# Fitting a nanobody to a PemK/MazF family toxin

A surface that mixes greasy and charged side chains asks a binder to cover the former without stranding the latter away from water. The site considered here, on a type II toxin-antitoxin system PemK/MazF family toxin from *Candidatus* Microthrix sp., posed that problem: its strands and loops placed a tryptophan and several valines among charges of both signs.

Target sequence: MIARGRIWWTRLDKVRPAVIVSSDDVCDLEFWQIHVAPITSAAWHEDFPASVPVRLVEVSSSSYVSTLDTQLVARSHLVEHIGQLSSVEMQAVDAALRSVLGL

Starting nanobody sequence: QVQLQESGGGLVQAGSSLRLACAATGSILDIIRMGWYRQAPGKQRGMVAIISSEDFIKYADSVKGRFTISRDNAKNTVYLQMNSLKPEDTATYYCHARIVNEIGGGLIPSDYWGQGTQVTVSS

Here is the predicted structure of the unmutated complex.
């Protein structure tokens, strides 16, 4: 359940949805913390390249992965599994992460 | 412990409006979502509207365009504005919240339900 592309309700500044962006190898290291990117609905994200549109099953409104706001969290901050990004969505997240990190 | 207090139900004529409110009180670290479910006699309880953190919103198809969910984070309160009410909207409306608390160093989500408020829409 803790793997790259999995979406969790995650304790950040508040409990919000976030997608795991750590590699599966890092996810398998049980004592290692996990990088996540928060998912938001804020309207300014529509035209921002670092904000990747995604679809959450529970929501009818627009949702975006914020790749500029990746955060390292303890595994205990992963509260509840929601689902998984599609491979197309995750490829877009990968591209955005490469762009924002200059890779 | 968490308590949910509903208000705003009543008897109205078709085409009228009502506004429900539900306040969550008690020991609350954070709220994953709040919302409204309804149950008419002989039917199962069904989702009407939910609002999550980050203001993700979902409506049942039967109320879309007529009902609006909103919240006031300072009061841990969710509202349901019900416009253009129909007799088919007659039901007991229940507030629901999924709330996270810290228990023994872990973050534990739990579900809470209100007592219900009756909405009756006459033709």
């Amino acid at each position: 359940m803790i793997a790259r592309g999995r979406i969790w309700w995650t304790r950040l500044d508040k409990v919000r949805p976030a997608v795991i962006v750590s590699s599966d190898d890092v996810c398998d290291l049980e004592f290692w913390q996990i990088h996540v990117a928060p998912i938001t609905s804020a309207a300014w994200h529509e035209d921002f390249p670092a904000s990747v549109p995604v679809r959450l099953v529970e929501v009818s409104s627009s949702s975006y992965v914020s790749t500029l706001d990746t955060q390292l969290v303890a595994r205990s901050h992963l509260v509840e599994h929601i689902g998984q990004l599609s491979s197309v969505e995750m490829q877009a997240v990968d591209a955005a992460l490469r762009s924002v990190l200059g890779l | 412990q968490v308590q949910l207090q509903e208000s705003g139900g009543g008897l109205v004529q078709a085409g009228s409006s009502l506004r429900l409110a539900c306040a969550a009180t008690g020991s609350i670290l954070d709220i994953i979502r709040m919302g409204w479910y309804r149950q008419a006699p002989g039917k199962q309880r069904g989702m009407v509207a939910i609002i999550s953190s980050e203001d993700f919103i979902k409506y049942a198809d039967s109320v879309k365009g007529r009902f609006t969910i909103s919240r006031d984070n300072a009061k841990n309160t969710v509202y349901l504005q019900m416009n253009s009410l129909k007799p088919e909207d007659t039901a007991t409306y229940y507030c629901h919240a999924r709330i996270v608390n810290e228990i023994g160093g872990g973050l534990i989500p739990s579900d809470y339900w209100g007592q219900g408020t009756q909405v009756t829409v006459s033709s």

Residues are numbered sequentially along each chain, not by an antibody scheme. All structures and changes in binding were computed from modelled interfaces, not measured. Each variant was built on and compared with the reference, the best design up to that point.

## 1. I32Y/R33K

Predicted binding was improved by this pair of CDR1 substitutions. Binder I32 had touched only target W9, whereas Y32 also covered V15 and V79 and hydrogen-bonded to E80. K33 kept the salt bridge to target E58 and added contact with W9, although binder E54 lost its bridge to K14. Tyrosine's broad ring and polar tip plausibly suited a greasy patch bordered by an acid, but neither substitution was tested alone. This variant became the reference.

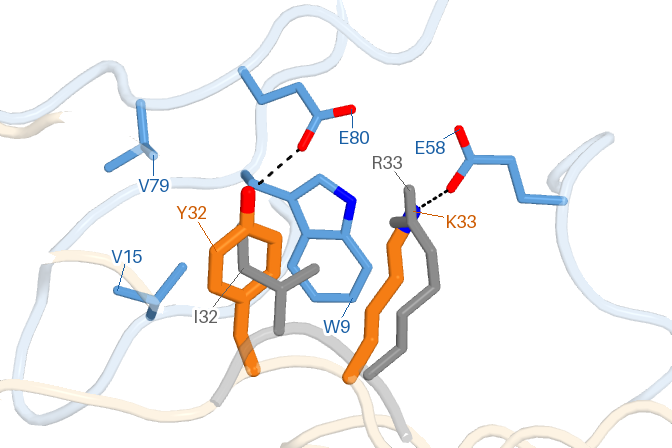
I32Y/R33K is shown near target W9, V15, E58, V79 and E80, with old side chains gray, new ones orange and target residues blue. Here and below, any dashes link polar atoms that lie close in one sampled model; the description keeps to bonds found in a majority of the models.

## 2. S53N/D55G

This CDR2 variant was far less likely to bind, by the model, which could not place it reliably. Binder S53 had hydrogen-bonded to the backbone of target V15, while D55 had only grazed S41. These contacts did not explain so large a loss.

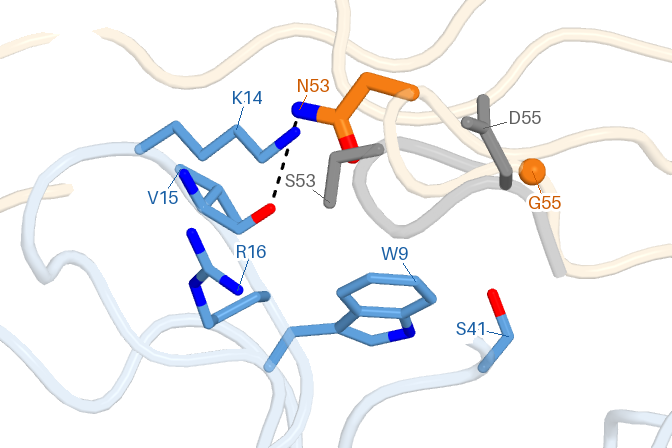
S53N/D55G is shown near target K14, V15, R16 and S41.

## 3. D30S

D30S underperformed in silico. In CDR1, D30 had lain against target K14 and V15, forming a salt bridge with the lysine and a hydrogen bond to the valine backbone. The shorter, neutral serine merely brushed V15. Binder E54 regained its bridge to K14, but that apparently did not replace what the aspartate had supplied.

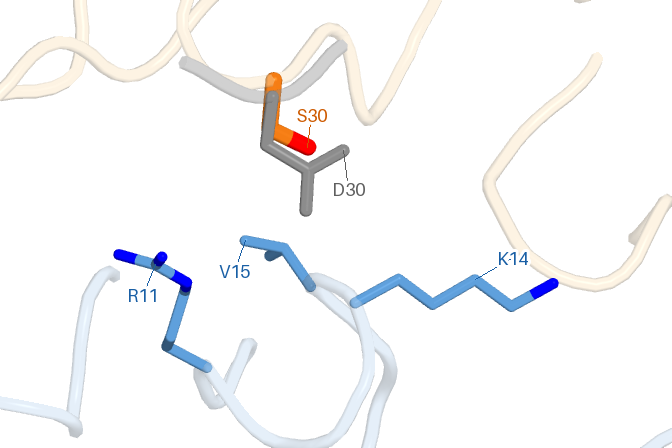
D30S is shown near target R11, K14 and V15.

## 4. L29E/S52M/S53N

Together these substitutions improved predicted binding, and all were carried forward. In CDR1, E29 gave up the leucine's contact with target R11. In CDR2, M52 touched W9 as serine had, and N53 preserved the hydrogen bond to the V15 backbone. Methionine may have covered the tryptophan better, but the contacts offered no clear explanation. Asparagine at 53, also present in variant 2, was evidently acceptable in this setting.

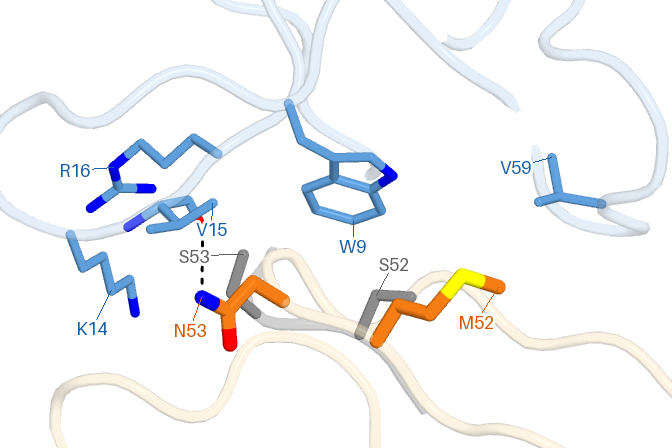
S52M and S53N are shown near target W9, K14, V15, R16 and V59.

## 5. Y32Q/G105D

Predicted binding was sharply reduced, and no dependable complex emerged. Glutamine removed the ring that had covered target W9, V15 and V79, while G105 in CDR3 had made no lasting contact. Losing the ring was the likelier cause, though the aspartate could have contributed.

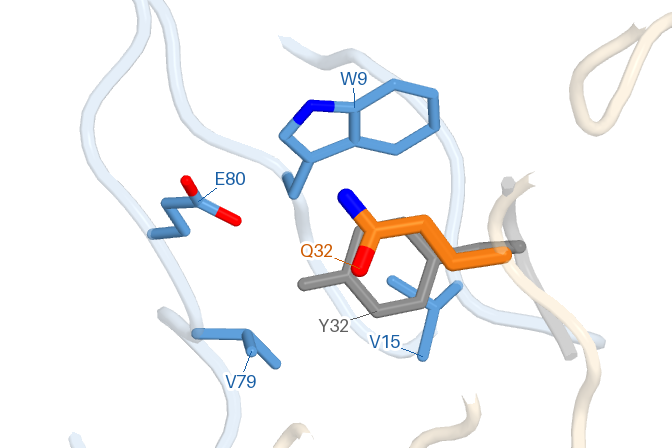
Y32Q is shown near target W9, V15, V79 and E80.

## 6. Y32F/F56G

The model rated this variant less likely to bind. F32 kept the tyrosine's nonpolar contacts but could not hydrogen-bond to target E80. In CDR2, F56 had nestled among target P17, I39, T40, S41, L56, V59 and S63, whereas glycine only skimmed V59 and S60. Binder I57 also lost its backbone-to-backbone hydrogen bond with S60. New contacts from binder N53 and E54 apparently failed to offset the emptied pocket and missing bonds.

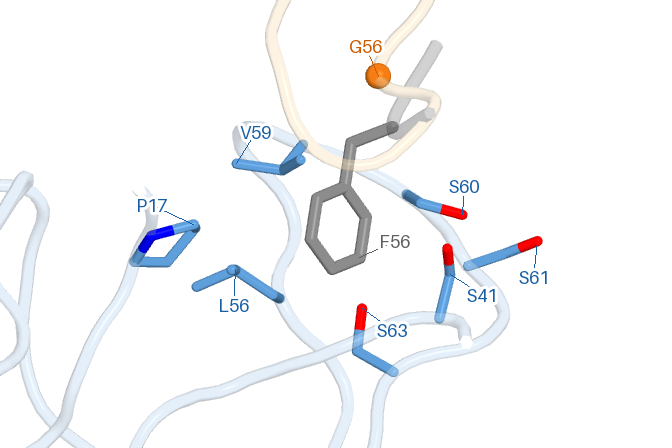
F56G is shown near target P17, S41, L56, V59, S60 and S63.

## 7. F56W/G105A/L107M

Predicted binding was essentially unchanged, so the reference stood. W56 occupied the pocket, trading target T40 and S41 for W9 and I82 and hydrogen-bonding to S63. In CDR3, the A105 backbone bonded to target S76, and M107 kept the leucine's contacts with R11, H77 and V79. Among other shifts, binder I57 again lost its backbone pairing with S60, so gains and losses may have cancelled.

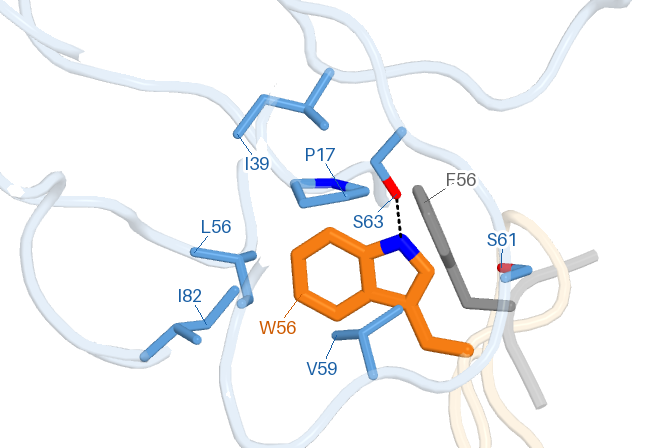
F56W is shown near target P17, I39, L56, V59, S63 and I82.

## 8. E54R/F56I

This pair underperformed badly in silico, leaving the binder's position uncertain. Binder E54 had formed a salt bridge with target R16, so arginine probably replaced attraction with repulsion. Isoleucine also removed the flat ring from the pocket beside target P17 and V59. Either substitution could have been responsible.

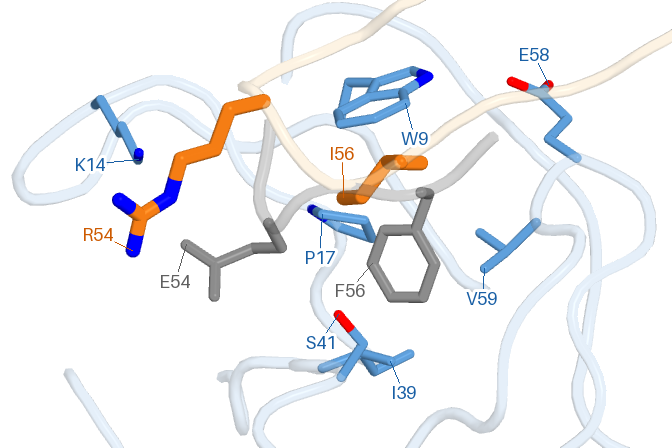
E54R/F56I is shown near target K14, P17, I39, S41 and V59.

## 9. F56Y/G105N/L107Y

By the model, this variant was about as likely to bind as the reference, and it was not adopted. Y56 hydrogen-bonded to target S63 but lost contact with I39 and T40. Both N105 and Y107 made backbone hydrogen bonds with target S76, while Y107 kept R11 and H77 but lost V79. As in variant 7, the pocket seemed to accept another aromatic ring, and added hydrogen bonds brought no net benefit.

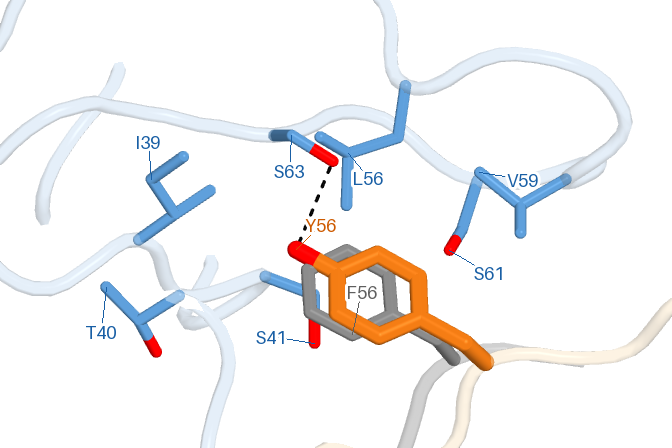
F56Y is shown near target I39, T40, S41, L56, V59 and S63.

## 10. K33A/G105F

Predicted binding was reduced. In the reference, binder K33 lay against target W9 and formed a salt bridge with E80. Alanine did neither, and F105 made only glancing contact with target S76. The loss probably reflected lysine's double role, with a hydrocarbon stem for the tryptophan and a charged tip for the acid.

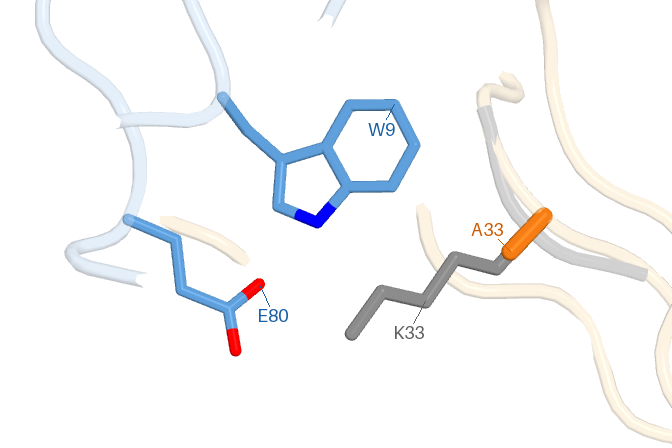
K33A is shown near target W9 and E80.

## 11. Y32F/G105M/L107I

These substitutions left the binder less likely to bind, by the model. F32 again lacked the hydrogen bond to target E80, I107 lost V79, and M105 scarcely reached S76. Binder E102 gained a salt bridge with target R11. Both Y32F variants had now underperformed, suggesting that the hydroxyl mattered, although each carried other substitutions.

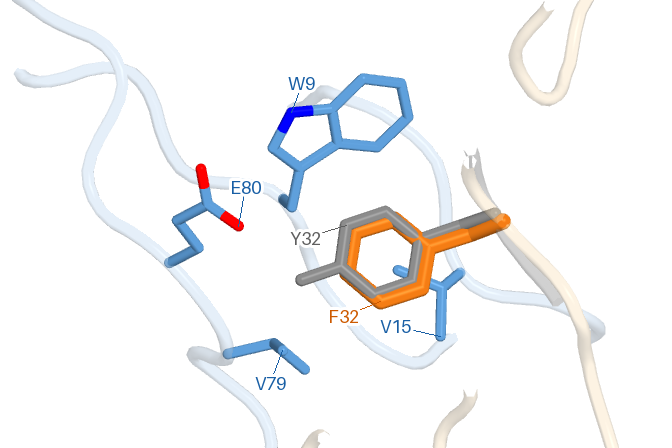
Y32F is shown near target W9, V15, V79 and E80.

## 12. Y32R/D55N/G106S

Predicted binding fell steeply, with no credible docked arrangement. Binder D55 had only brushed target S41 and S61, and G106 in CDR3 had no stable partner. Suspicion therefore fell on R32, which would have brought a positive charge to a nonpolar patch near target R11 and K14.

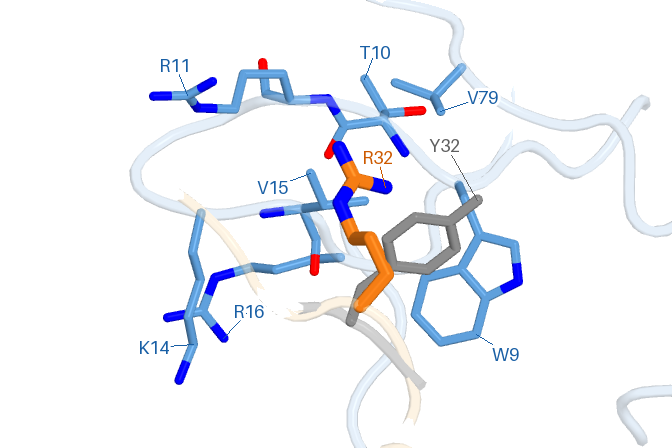
Y32R is shown laid onto the reference pose, near target W9, R11, K14, V15 and V79.

## 13. K33N/P109L

The model judged this variant much less likely to bind and could not settle its orientation. Asparagine lacked the length and charge that binder K33 had offered target W9 and E80. Leucine replaced a CDR3 proline that rested on target V79 and may have stiffened the loop. The two effects could not be separated.

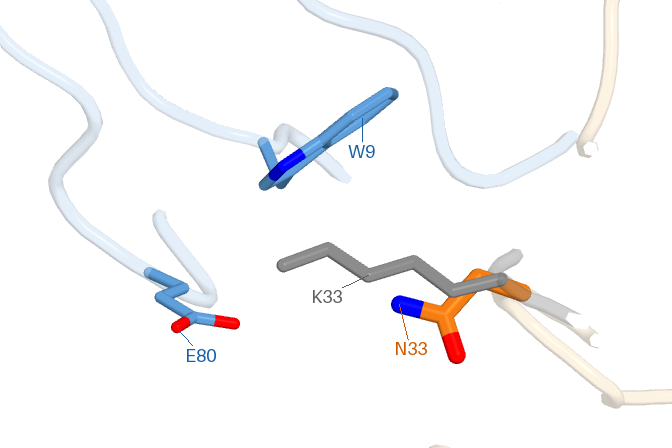
K33N is shown near target W9 and E80.

## 14. P109D

This single substitution reduced predicted binding. Binder D109 still touched target V79, so lost contact was not the explanation. A carboxylate is a poor partner for valine, and the loop may also have missed proline's rigidity.

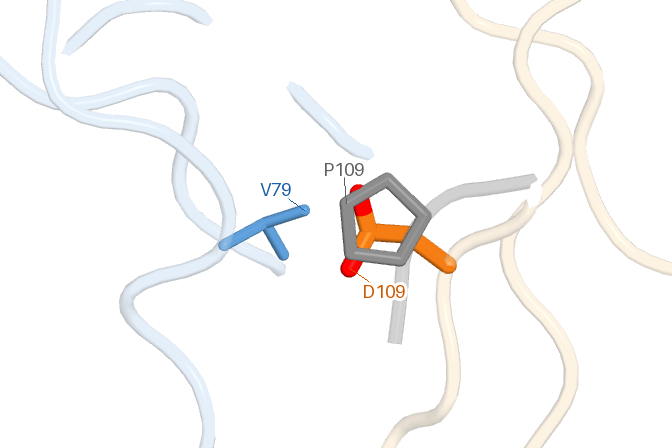
P109D is shown beside target V79.

## 15. I57W

I57W outperformed the reference in silico and replaced it. In CDR2, isoleucine had engaged target S60 only through backbone hydrogen bonds. W57 lay against both S60 and S61 and paired its backbone with both. Binder K58 also gained a hydrogen bond to the backbone of target V57 and contact with V59, and binder R98 settled against E80. The large ring seemed to seat CDR2 more closely along the serine-rich loop.

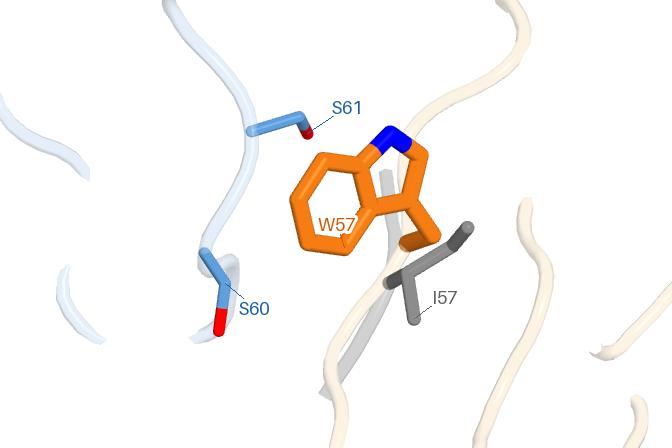
I57W is shown beside target S60 and S61.

## 16. Y32D/V100L

Predicted binding was greatly reduced, and the model found no trustworthy complex. Aspartate removed the ring from target W9, V15 and V79 and would have placed a negative charge near E80. Binder V100 in CDR3 had also touched V15 and V79, where the larger leucine may have fitted poorly.

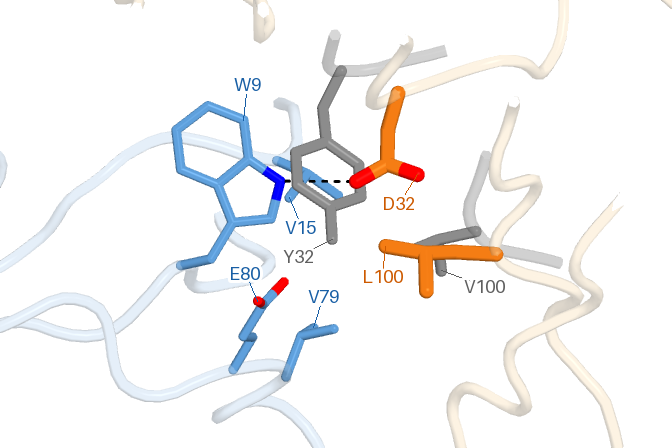
Y32D/V100L is shown near target W9, V15, V79 and E80.

## 17. M52F/D55G/G106E

This variant was more likely to bind, by the model, and became the reference. F52 kept the methionine's contacts with target W9 and V59 and added E58. G55 grazed S41 and S61 as aspartate had, E106 found no lasting partner, and binder E29 gained a salt bridge with target R11. Aromatic packing at 52 was a plausible source of the gain, though it was not isolated. Both substitutions from variant 2 were now present, suggesting that their effect depended on the surrounding sequence.

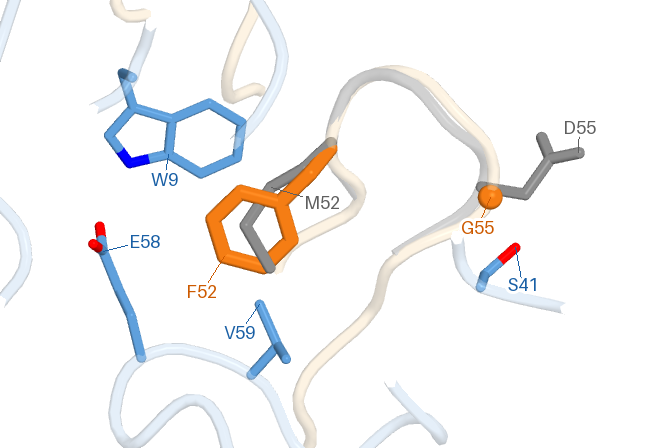
M52F and D55G are shown near target W9, S41, E58 and V59.

## The resulting design

Variant 17 was the best overall, with a confidently modelled interface and far better predicted binding than the start. It carried L29E/I32Y/R33K/S52F/S53N/D55G/I57W/G106E.

Final sequence: QVQLQESGGGLVQAGSSLRLACAATGSIEDIYKMGWYRQAPGKQRGMVAIIFNEGFWKYADSVKGRFTISRDNAKNTVYLQMNSLKPEDTATYYCHARIVNEIGGELIPSDYWGQGTQVTVSS

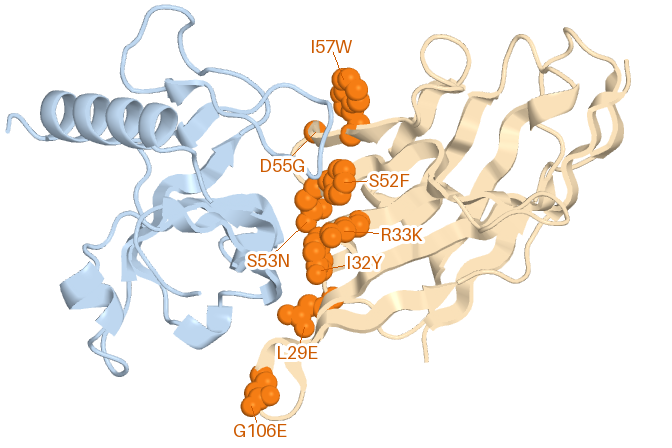
The whole final complex is shown with the target pale blue, the binder pale orange and side chains that differ from the start as orange spheres.

## What the target wants from a binder

The predictions favored aromatic cover for the target's nonpolar patches: binder Y32 over W9, V15 and V79 with its hydroxyl reaching E80, F52 against W9 and V59, and F56 in the pocket by P17 and I39. Tryptophan or tyrosine at 56 appeared tolerable. Binder W57 was favored along target S60 and S61, while V100, L107 and P109 gathered around V79.

Around this core, the preferred design paired binder K33 with target E58 and E80, R98 with E80, E54 with R16 and E29 with R11. Binder D30 and N53 hydrogen-bonded to the V15 backbone.

The clearest substitutions to avoid, each tested alone, were D30S and P109D. Combined variants also argued against nonaromatic polar or charged residues at 32, a short neutral residue at 33, a positive charge at 54 and loss of the ring at 56. No variant altered at 105 or 107 improved predicted binding.